An antibody against an amino acid-binding protein from Desulfovibrionaceae

The surface this antibody covered combined exposed helices, acidic loops and a short strand running into the C-terminal tail. It belonged to an amino acid-binding protein from Desulfovibrionaceae, possibly one domain of it. Every structure and outcome here came from computation, with no laboratory measurement.

The target sequence was: MFDRNVTKVVQDCILDSGIQAKVVAEKINKPYSTLMREINPFDASAKLGAETLLEIMKVTDDIRPLQFMAMEMGYDLDTGTA

The starting antibody Fv was: VH: QVQLVQSGAEVKKPGSSVKVSCKASGGNLDNLIISWVRQAPGQGLEWMGWIRTSTGNTNYAQKFQGRVIITADESSNTAYMELNSLKSEDTAVYYCAKLPTEIKLVPPGSTYFDPPIWGQGTMVTVSS VL: DIVLTQTPLSLPVSLGDQASISCRSSQSLVAYYGNTYIHWYLQKPGQSPKLLIYKTSNRASGVPDRFSGSGSGTDFTLKISRVEAEDLGVYFCSQSSGNRRWTFGAGTKLELK

Backbone model:
């Protein structure tokens, strides 16, 4: 379940960013408690919206959610990083 | 053909700060990712953090969080790495490297690759 | 962050020997969000690292075919089929992913016996 859940990948963007989750919430204009529910992969009732996913990738400069989606569609997203 | 030219060697006392510059030539510094890596004498490479020059977004290695500040000035085509509260363990060669910002959607197994471009390194010696 | 563990840390050789260097990652580089790759660098004294092998097994431009890379998952290997004097130096594996957090192995010094 976790291994194929884009919500977990988005949570990892925030956890790995070095930016506090409260600050991320402020930058994307979303209440902190709402953001935490939406990125919780265990919370089946809270949905992570496409616009929120995009804003998190922009704020963290982390494209792993996009890599996940590319792989699910049969592609590889080349970051060009050594 | 972007080249990265770093500032000259520095000798610092413990507790002080150092600011190393990394100037792009043969191109400009708009919308690049500049990464900083250090190497203590006889030791391995240690990633410190990166900056996206177009946005000022940074990401720091946990070891350096709170001590390192990475900035960029597009008008001078220069990125900077500042390391505060220096200790003798911070004696190292400090490198900047330009990472590709271009992301490509490719078939699995593609051999496409855009290698990093490294600066020449800046020796920082911290001694009492 | 992914930790890369290189072995051996020092590899004494005679010219003409085969050399083999291992890099083990703390987690699989075939991640559920896409692949990341091991790259190999050679660094000579006073120089910046130079890319040898990218994406596990591809030789960078100008790299002789005596260099080869292989591996998958957590275990990766760089091989030199016949060591020449110009091959001496320190070899590093590296990896990065979509957050561009960059990690390196500790290095393997290839040196004459």
């Amino acid at each position: 379940m976790f291994d194929r859940n884009v919500t977990k990948v988005v949570q990892d963007c925030i956890l790995d960013s070095g930016i506090q989750a409260k600050v991320v919430a402020e930058k994307i204009n979303k209440p902190y408690s709402t953001l935490m529910r939406e990125i919780n992969p265990f919370d089946a009732s809270a949905k992570l919206g496409a616009e929120t996913l995009l804003e998190i990738m922009k704020v963290t400069d982390d494209i792993r959610p996009l890599q996940f989606m590319a792989m699910e569609m049969g592609y590889d997203l080349d970051t060009g990083t050594a | 053909q972007v080249q990265l030219v770093q500032s000259g060697a520095e000798v610092k006392k413990p507790g002080s700060s150092v600011k190393v510059s990394c100037k792009a030539s043969g191109g400009n510094l708009d919308n690049l990712i500049i990464s900083w890596v250090r190497q203590a004498p006889g030791q391995g490479l240690e990633w410190m953090g990166w900056i996206r020059t177009s946005t000022g977004n940074t990401n720091y290695a946990q070891k350096f969080q709170g001590r390192v500040i990475i900035t960029a000035d597009e008008s001078s085509n220069t990125a900077y790495m500042e390391l505060n509260s220096l200790k003798s363990e911070d004696t190292a060669v400090y490198y900047c490297a330009k990472l590709p910002t271009e992301i490509k959607l490719v078939p699995p197994g593609s051999t496409y690759f855009d290698p990093p471009i490294w600066g020449q390194g800046t020796m920082v010696t911290v001694s009492s | 962050d992914i930790v890369l563990t290189q072995t051996p840390l020092s590899l004494p050789v005679s010219l003409g020997d085969q050399a083999s260097i291992s890099c083990r990652s703390s987690q699989s580089l075939v991640a559920y969000y896409g692949n990341t790759y091991i790259h190999w660098y050679l660094q000579k004294p006073g120089q910046s690292p130079k890319l040898l092998i990218y994406k596990t097994s591809n030789r960078a431009s100008g790299v002789p075919d005596r260099f080869s890379g292989s591996g998958s998952g957590t275990d990766f290997t760089l091989k030199i089929s016949r060591v020449e004097a110009e091959d001496l130096g320190v070899y590093f594996c590296s990896q990065s992913s979509g957050n561009r957090r960059w990690t390196f192995g500790a290095g393997t010094k290839l040196e004459l016996k």

Antibody residues are labelled heavy or light and numbered sequentially along each chain; all others are the target's. Initially, heavy CDR-H3 lay along the strand around Leu77, heavy CDR-H2 met Asp61, and light CDR-L1 rested against Val9 and Phe68. Each trial was made on, and compared with, the best design so far.

Trial 1 swapped heavy Ile103 to Leu and heavy Pro108 to Gly. Binding probably persisted about unchanged. The leucine kept Ile63 and traded Leu77 for Thr79, while the glycine gave up proline's packing on Gly74 and Tyr75, which therefore seemed dispensable. Neither swap was kept.

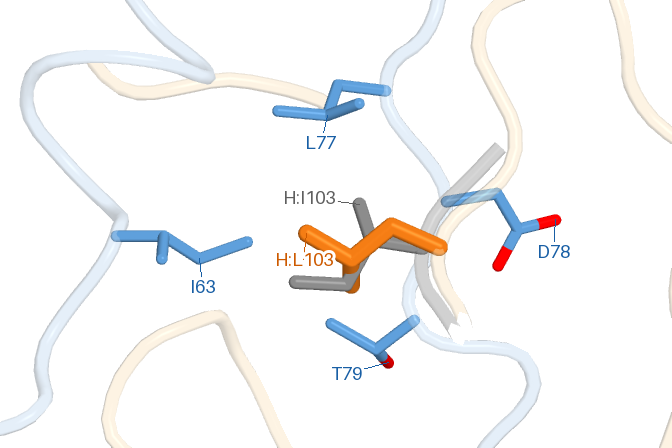
Heavy Ile103 to Leu near Ile63, Leu77 and Thr79, with the old side chain gray, the new one orange and target residues blue. Each close-up shows one of several predicted models, with close polar atoms joined by dashes; the text follows the consensus of the predictions, so the two can differ.

In trial 2, with heavy Leu99 to Tyr and light Asn99 to His, the binder was predicted to hold the target far less firmly. The leucine had grazed Thr81, and the asparagine had rested on Asp62 and Arg64. No reliable pose emerged, leaving no new contacts to explain the drop.

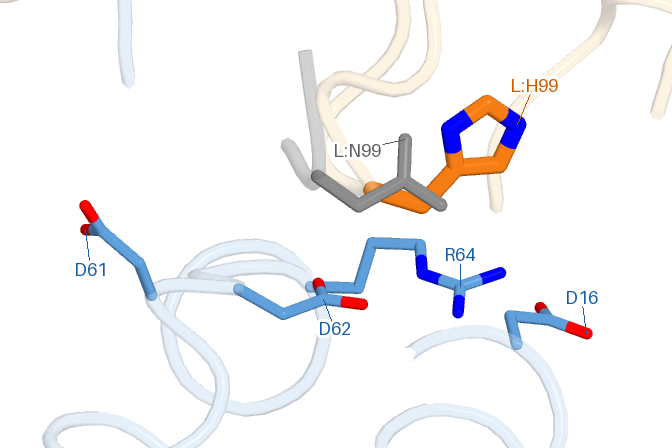
Light Asn99 to His near Asp62 and Arg64.

When trial 3 introduced heavy Asn59 to Ser and light Asn99 to Asp, the predicted verdict was impairment. Heavy position 59 made little contact either way. The aspartate still lay against Asp62 and Arg64, but put negative charge near Asp16 and Asp62, so repulsion may have contributed.

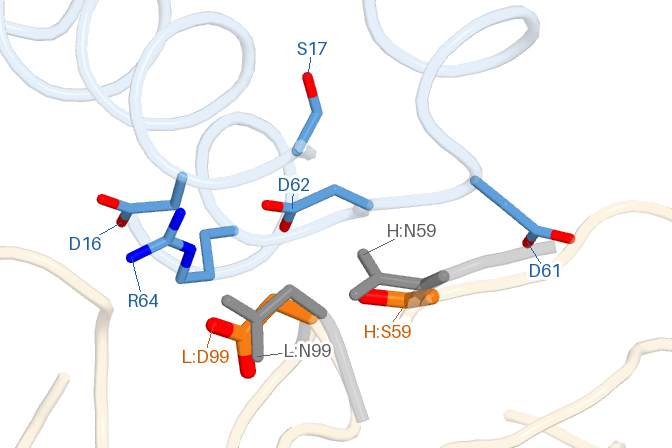
Light Asn99 to Asp and heavy Asn59 to Ser near Asp16, Ser17 and Asp62.

For trial 4's variant, heavy Phe113 to Pro, binding probably stayed about level. The ring had covered Thr81 and Ala82, whereas proline found no lasting contact, suggesting that this packing added little. The swap was not kept.

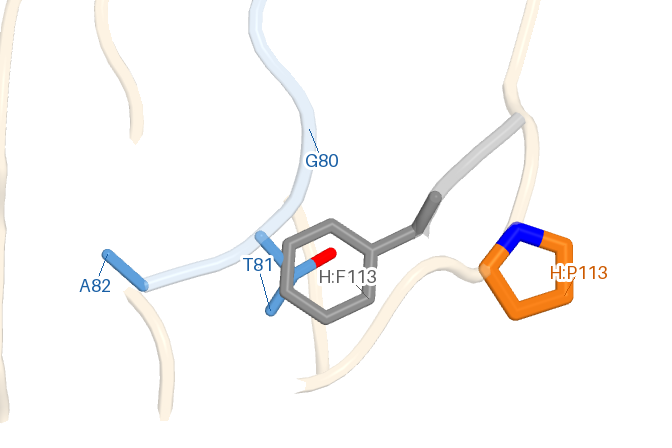
Heavy Phe113 to Pro near Thr81 and Ala82.

With heavy Leu105 to Tyr and light Ser94 to Asp, in trial 5, the modelled hold loosened. The tyrosine retained Tyr75 but lost Leu77, and the aspartate lost serine's hydrogen bond to the Ala82 backbone. Either loss could have mattered.

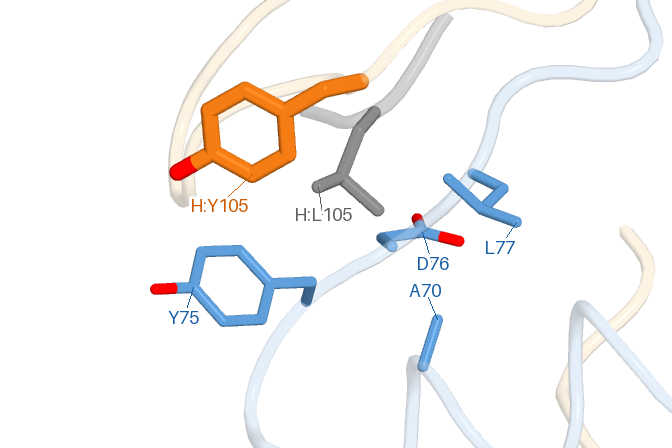
Heavy Leu105 to Tyr near Tyr75 and Leu77.

Trial 6 introduced heavy Ile103 to Leu and heavy Val106 to Arg, and the predicted verdict was little change. The leucine kept Ile63 and Leu77 and added Thr79. The arginine lost valine's packing on Asp76 but preserved the backbone hydrogen bond, which needs no particular side chain. Neither swap went forward.

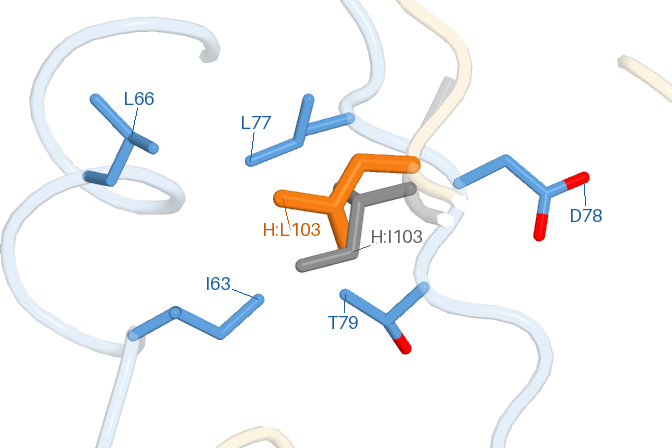
Heavy Ile103 to Leu near Ile63, Leu77 and Thr79.

For trial 7, heavy Leu105 to Met with heavy Pro107 to Ile, binding probably deteriorated. Methionine met Tyr75 and Leu77 as leucine had, and isoleucine lost only a glancing touch on Asp76. The contacts offered little explanation, though removing proline may have loosened the loop.

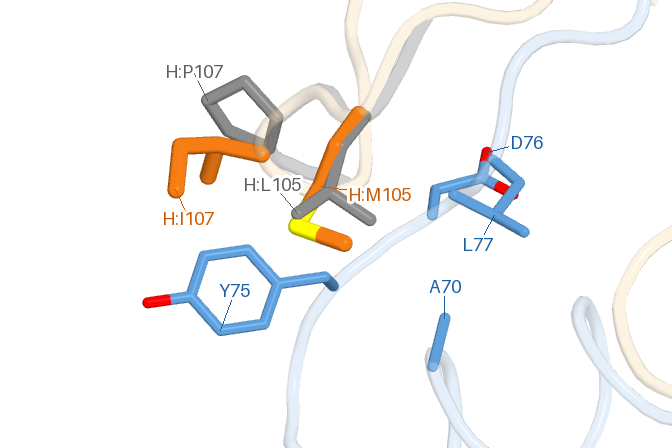
Heavy Leu105 to Met and Pro107 to Ile near Tyr75, Asp76 and Leu77.

With trial 8's heavy Tyr112 to Phe and light Gly98 to Tyr, the binder was predicted to hold more firmly. The phenylalanine extended its packing from Asp78 to Thr79 and Gly80, and its backbone bonded to Asp78. The new tyrosine exchanged glycine's hydrogen bonds to Ile63 and Gln67 for packing on Arg64. Elsewhere, heavy Asn59 bonded to the Ser17 backbone and heavy Thr111 to Asp78. Broader coverage plausibly helped, though neither swap could be credited alone. Both were carried forward.

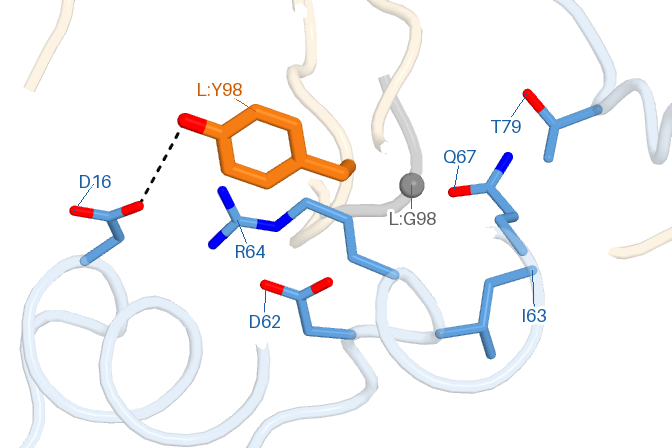
Light Gly98 to Tyr near Ile63, Arg64 and Gln67.

When trial 9 introduced heavy Leu105 to Phe and light Tyr33 to Phe, the predicted verdict was improvement. Heavy Phe105 kept both Tyr75 and Leu77, unlike the earlier tyrosine. Light Phe33 gave up a hydrogen bond to Asp12 but added Gln67 and Met71 to its contacts with Val9, Arg64 and Phe68. That largely nonpolar patch may have suited a ring without a hydroxyl. Both swaps stayed, their separate effects unknown.

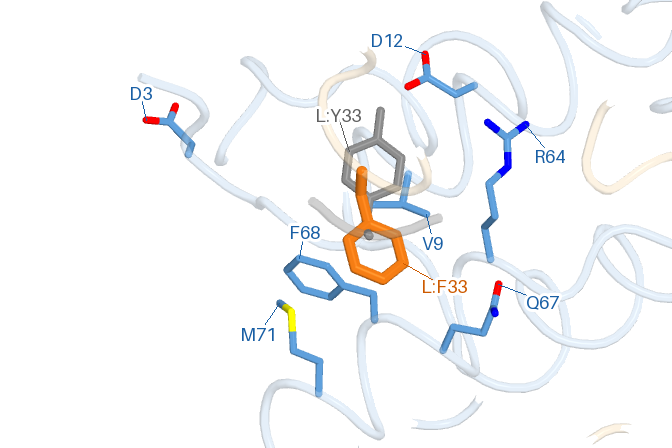
Light Tyr33 to Phe near Val9, Asp12, Phe68 and Met71.

For trial 10, heavy Lys104 to Val with heavy Thr111 to Asn, binding probably deteriorated sharply. Valine preserved the backbone bond to Asp78, while asparagine lost what was, in this comparison, only threonine's faint contact with it. Farther away, light Tyr32 left Lys8 and Val9, and light Arg100 lost its bond to the Asp61 backbone, suggesting a wider disturbance.

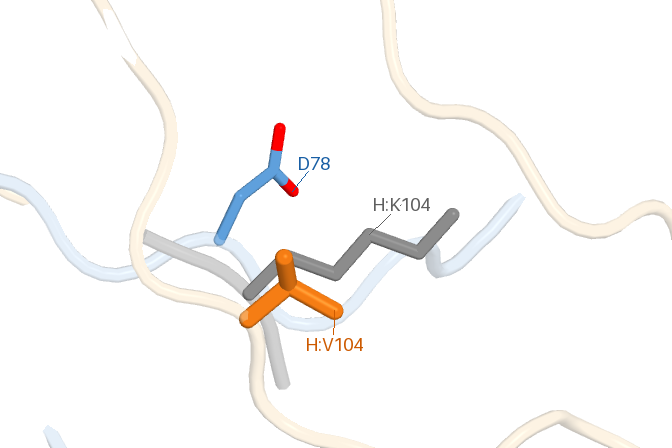
Heavy Lys104 to Val near Asp78.

With heavy Pro100 to Ser alone, in trial 11, the modelled hold tightened. Proline had touched Gly80 and Thr81, and serine touched only Gly80. However, heavy Glu102 gained a backbone bond to Gly80, light Tyr37 reached Ala82, and light Tyr98 bonded to Asp16. Releasing proline's constraint perhaps let the loop settle along the tail. The swap joined the best design so far.

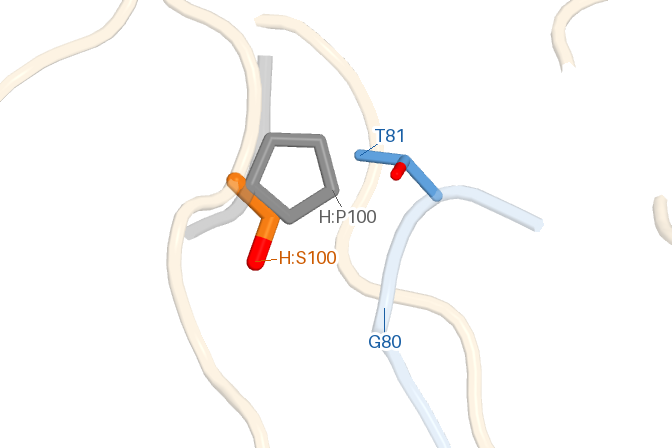
Heavy Pro100 to Ser near Gly80 and Thr81.

Trial 12 introduced heavy Asn59 to Leu and heavy Thr111 to Ser, and the predicted verdict was severe impairment. Leucine rested on Ser17 but could not replace asparagine's hydrogen bond, and serine lost threonine's bond to Asp78. Losing these polar links together may have been the cost.

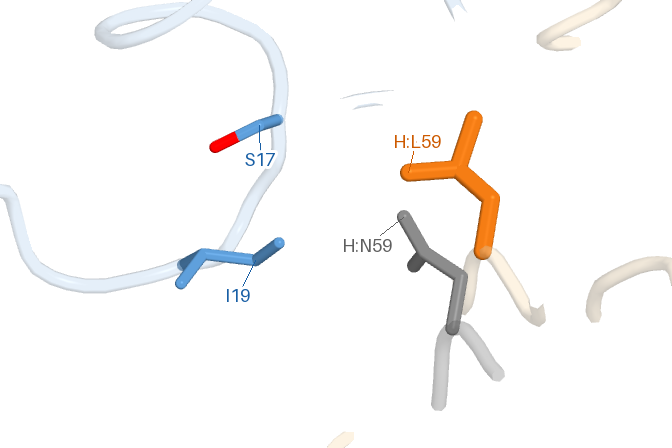
Heavy Asn59 to Leu near Ser17 and Ile19.

For trial 13, heavy Trp50 to His, binding probably weakened. Tryptophan had lain against Asp61, which the smaller ring hardly reached. Light Arg100 also lost its salt bridge and backbone bond there, so the large ring may have supported that whole cluster.

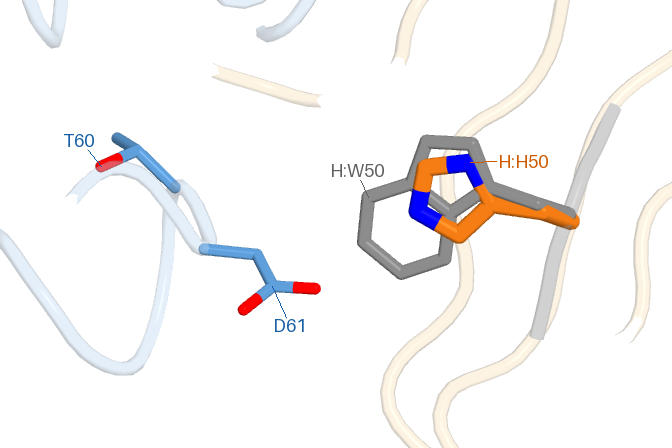
Heavy Trp50 to His near Thr60 and Asp61.

With heavy Ser110 to Asp, in trial 14, the binder was predicted to hold about as firmly. Serine had skimmed Asp78, and aspartate skimmed Asp76 and Asp78, perhaps too distantly for repulsion to count. It was not kept.

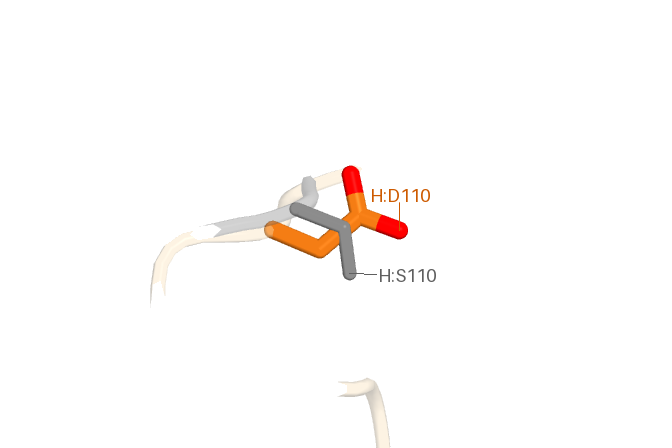
Heavy Ser110 to Asp, with no target residue close enough to draw.

When trial 15 introduced heavy Asn59 to Ala and heavy Pro107 to Gly, the predicted verdict was a large impairment. Alanine lost the Ser17 bond, and glycine the slight touch on Asp76. The pose shifted, separating heavy Ile103 from Ile63 and breaking the bond from heavy Glu102 to Gly80. A missing anchor or a floppier loop could have been responsible.

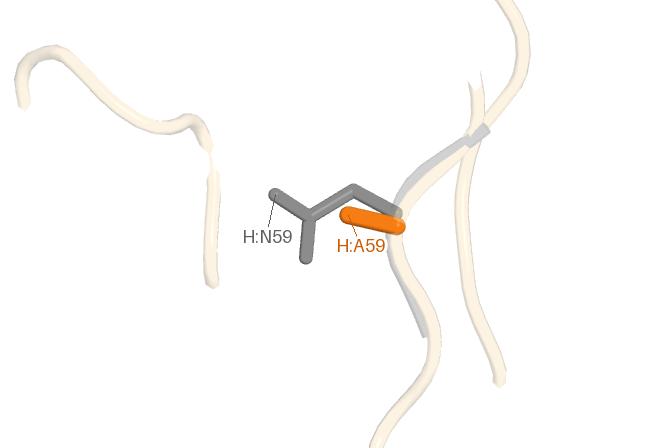
Heavy Asn59 to Ala, with the old binder laid onto the new pose and no target residue close enough to draw.

For trial 16, heavy Asp114 to Gly with light Tyr37 to Asp, binding probably deteriorated. Glycine maintained the backbone bond to Gly80, but the new aspartate lost tyrosine's packing on Ala82, and light Tyr32 lost contacts with Phe2, Asn5 and Lys8. Reduced coverage at both ends of the target was a plausible cause.

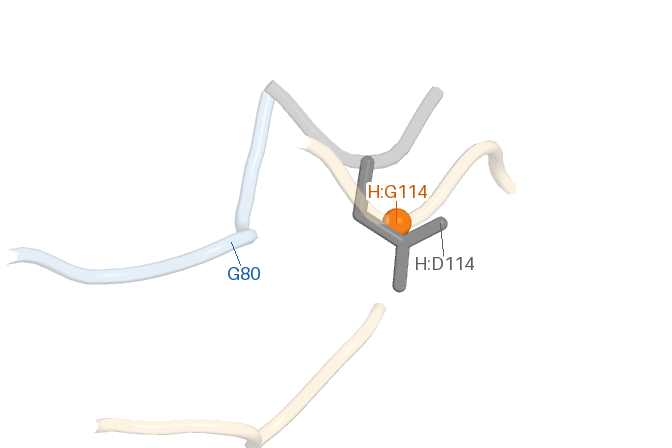
Heavy Asp114 to Gly near Gly80.

With light Ser97 to Asn and light Arg101 to Lys, in trial 17, the modelled hold was far weaker. Asparagine lost serine's marginal contacts with Thr81 and Ala82. Lysine kept the charge but only brushed Ser17 and Gly18, where arginine's broad, flat tip may have fitted better. Light Tyr32 again lost Phe2, Asn5 and Lys8.

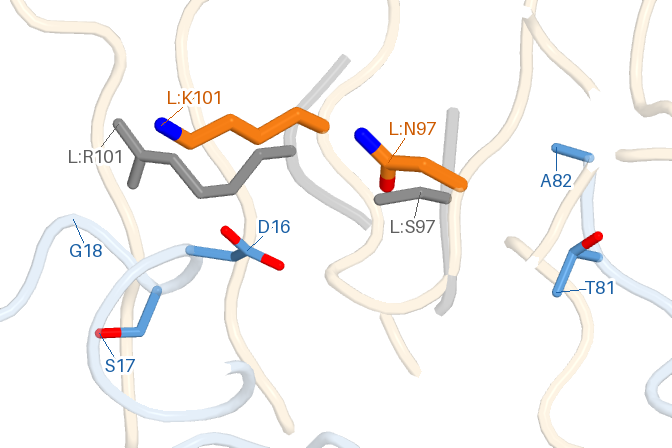
Light Arg101 to Lys and Ser97 to Asn near Ser17, Gly18, Thr81 and Ala82.

The overall best came from trial 11, carrying heavy Ser100, Phe105 and Phe112 with light Phe33 and Tyr98. It was predicted to bind far better than the start, with a confidently modelled interface.

Its sequence was: VH: QVQLVQSGAEVKKPGSSVKVSCKASGGNLDNLIISWVRQAPGQGLEWMGWIRTSTGNTNYAQKFQGRVIITADESSNTAYMELNSLKSEDTAVYYCAKLSTEIKFVPPGSTFFDPPIWGQGTMVTVSS VL: DIVLTQTPLSLPVSLGDQASISCRSSQSLVAYFGNTYIHWYLQKPGQSPKLLIYKTSNRASGVPDRFSGSGSGTDFTLKISRVEAEDLGVYFCSQSSYNRRWTFGAGTKLELK

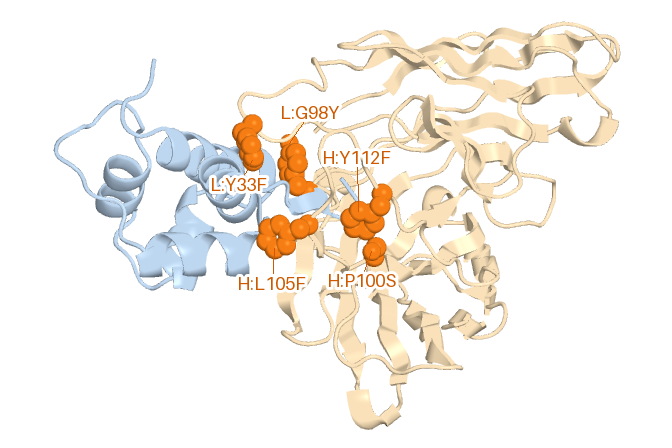
The final complex, with the target pale blue, the binder pale orange and side chains differing from the start as orange spheres.

So what did this target want? The predictions favored backbone pairing with Asp76, Asp78 and Gly80, through heavy positions 102, 104, 106 and 114, with serine rather than proline at heavy 100. They favored nonpolar cover alongside: isoleucine or leucine at heavy 103, and phenylalanine at heavy 105, heavy 112 and light 33. Tyrosines at light 32, 37 and 98 met the N-terminal helix, Ala82 and Arg64, respectively.

Around Asp61, the predictions favored the large ring of heavy Trp50, accompanied by salt bridges from heavy Arg52 and light Arg100, while light Lys55 paired with Asp78. They also leaned toward keeping the hydrogen bonds of heavy Asn59 and Thr111, the rigid heavy Pro107 and the long light Arg101, although these were only changed in pairs. The things to avoid, on this computed evidence, were a smaller ring at heavy 50 and, more tentatively, negative charge at light 99, beside Asp16 and Asp62.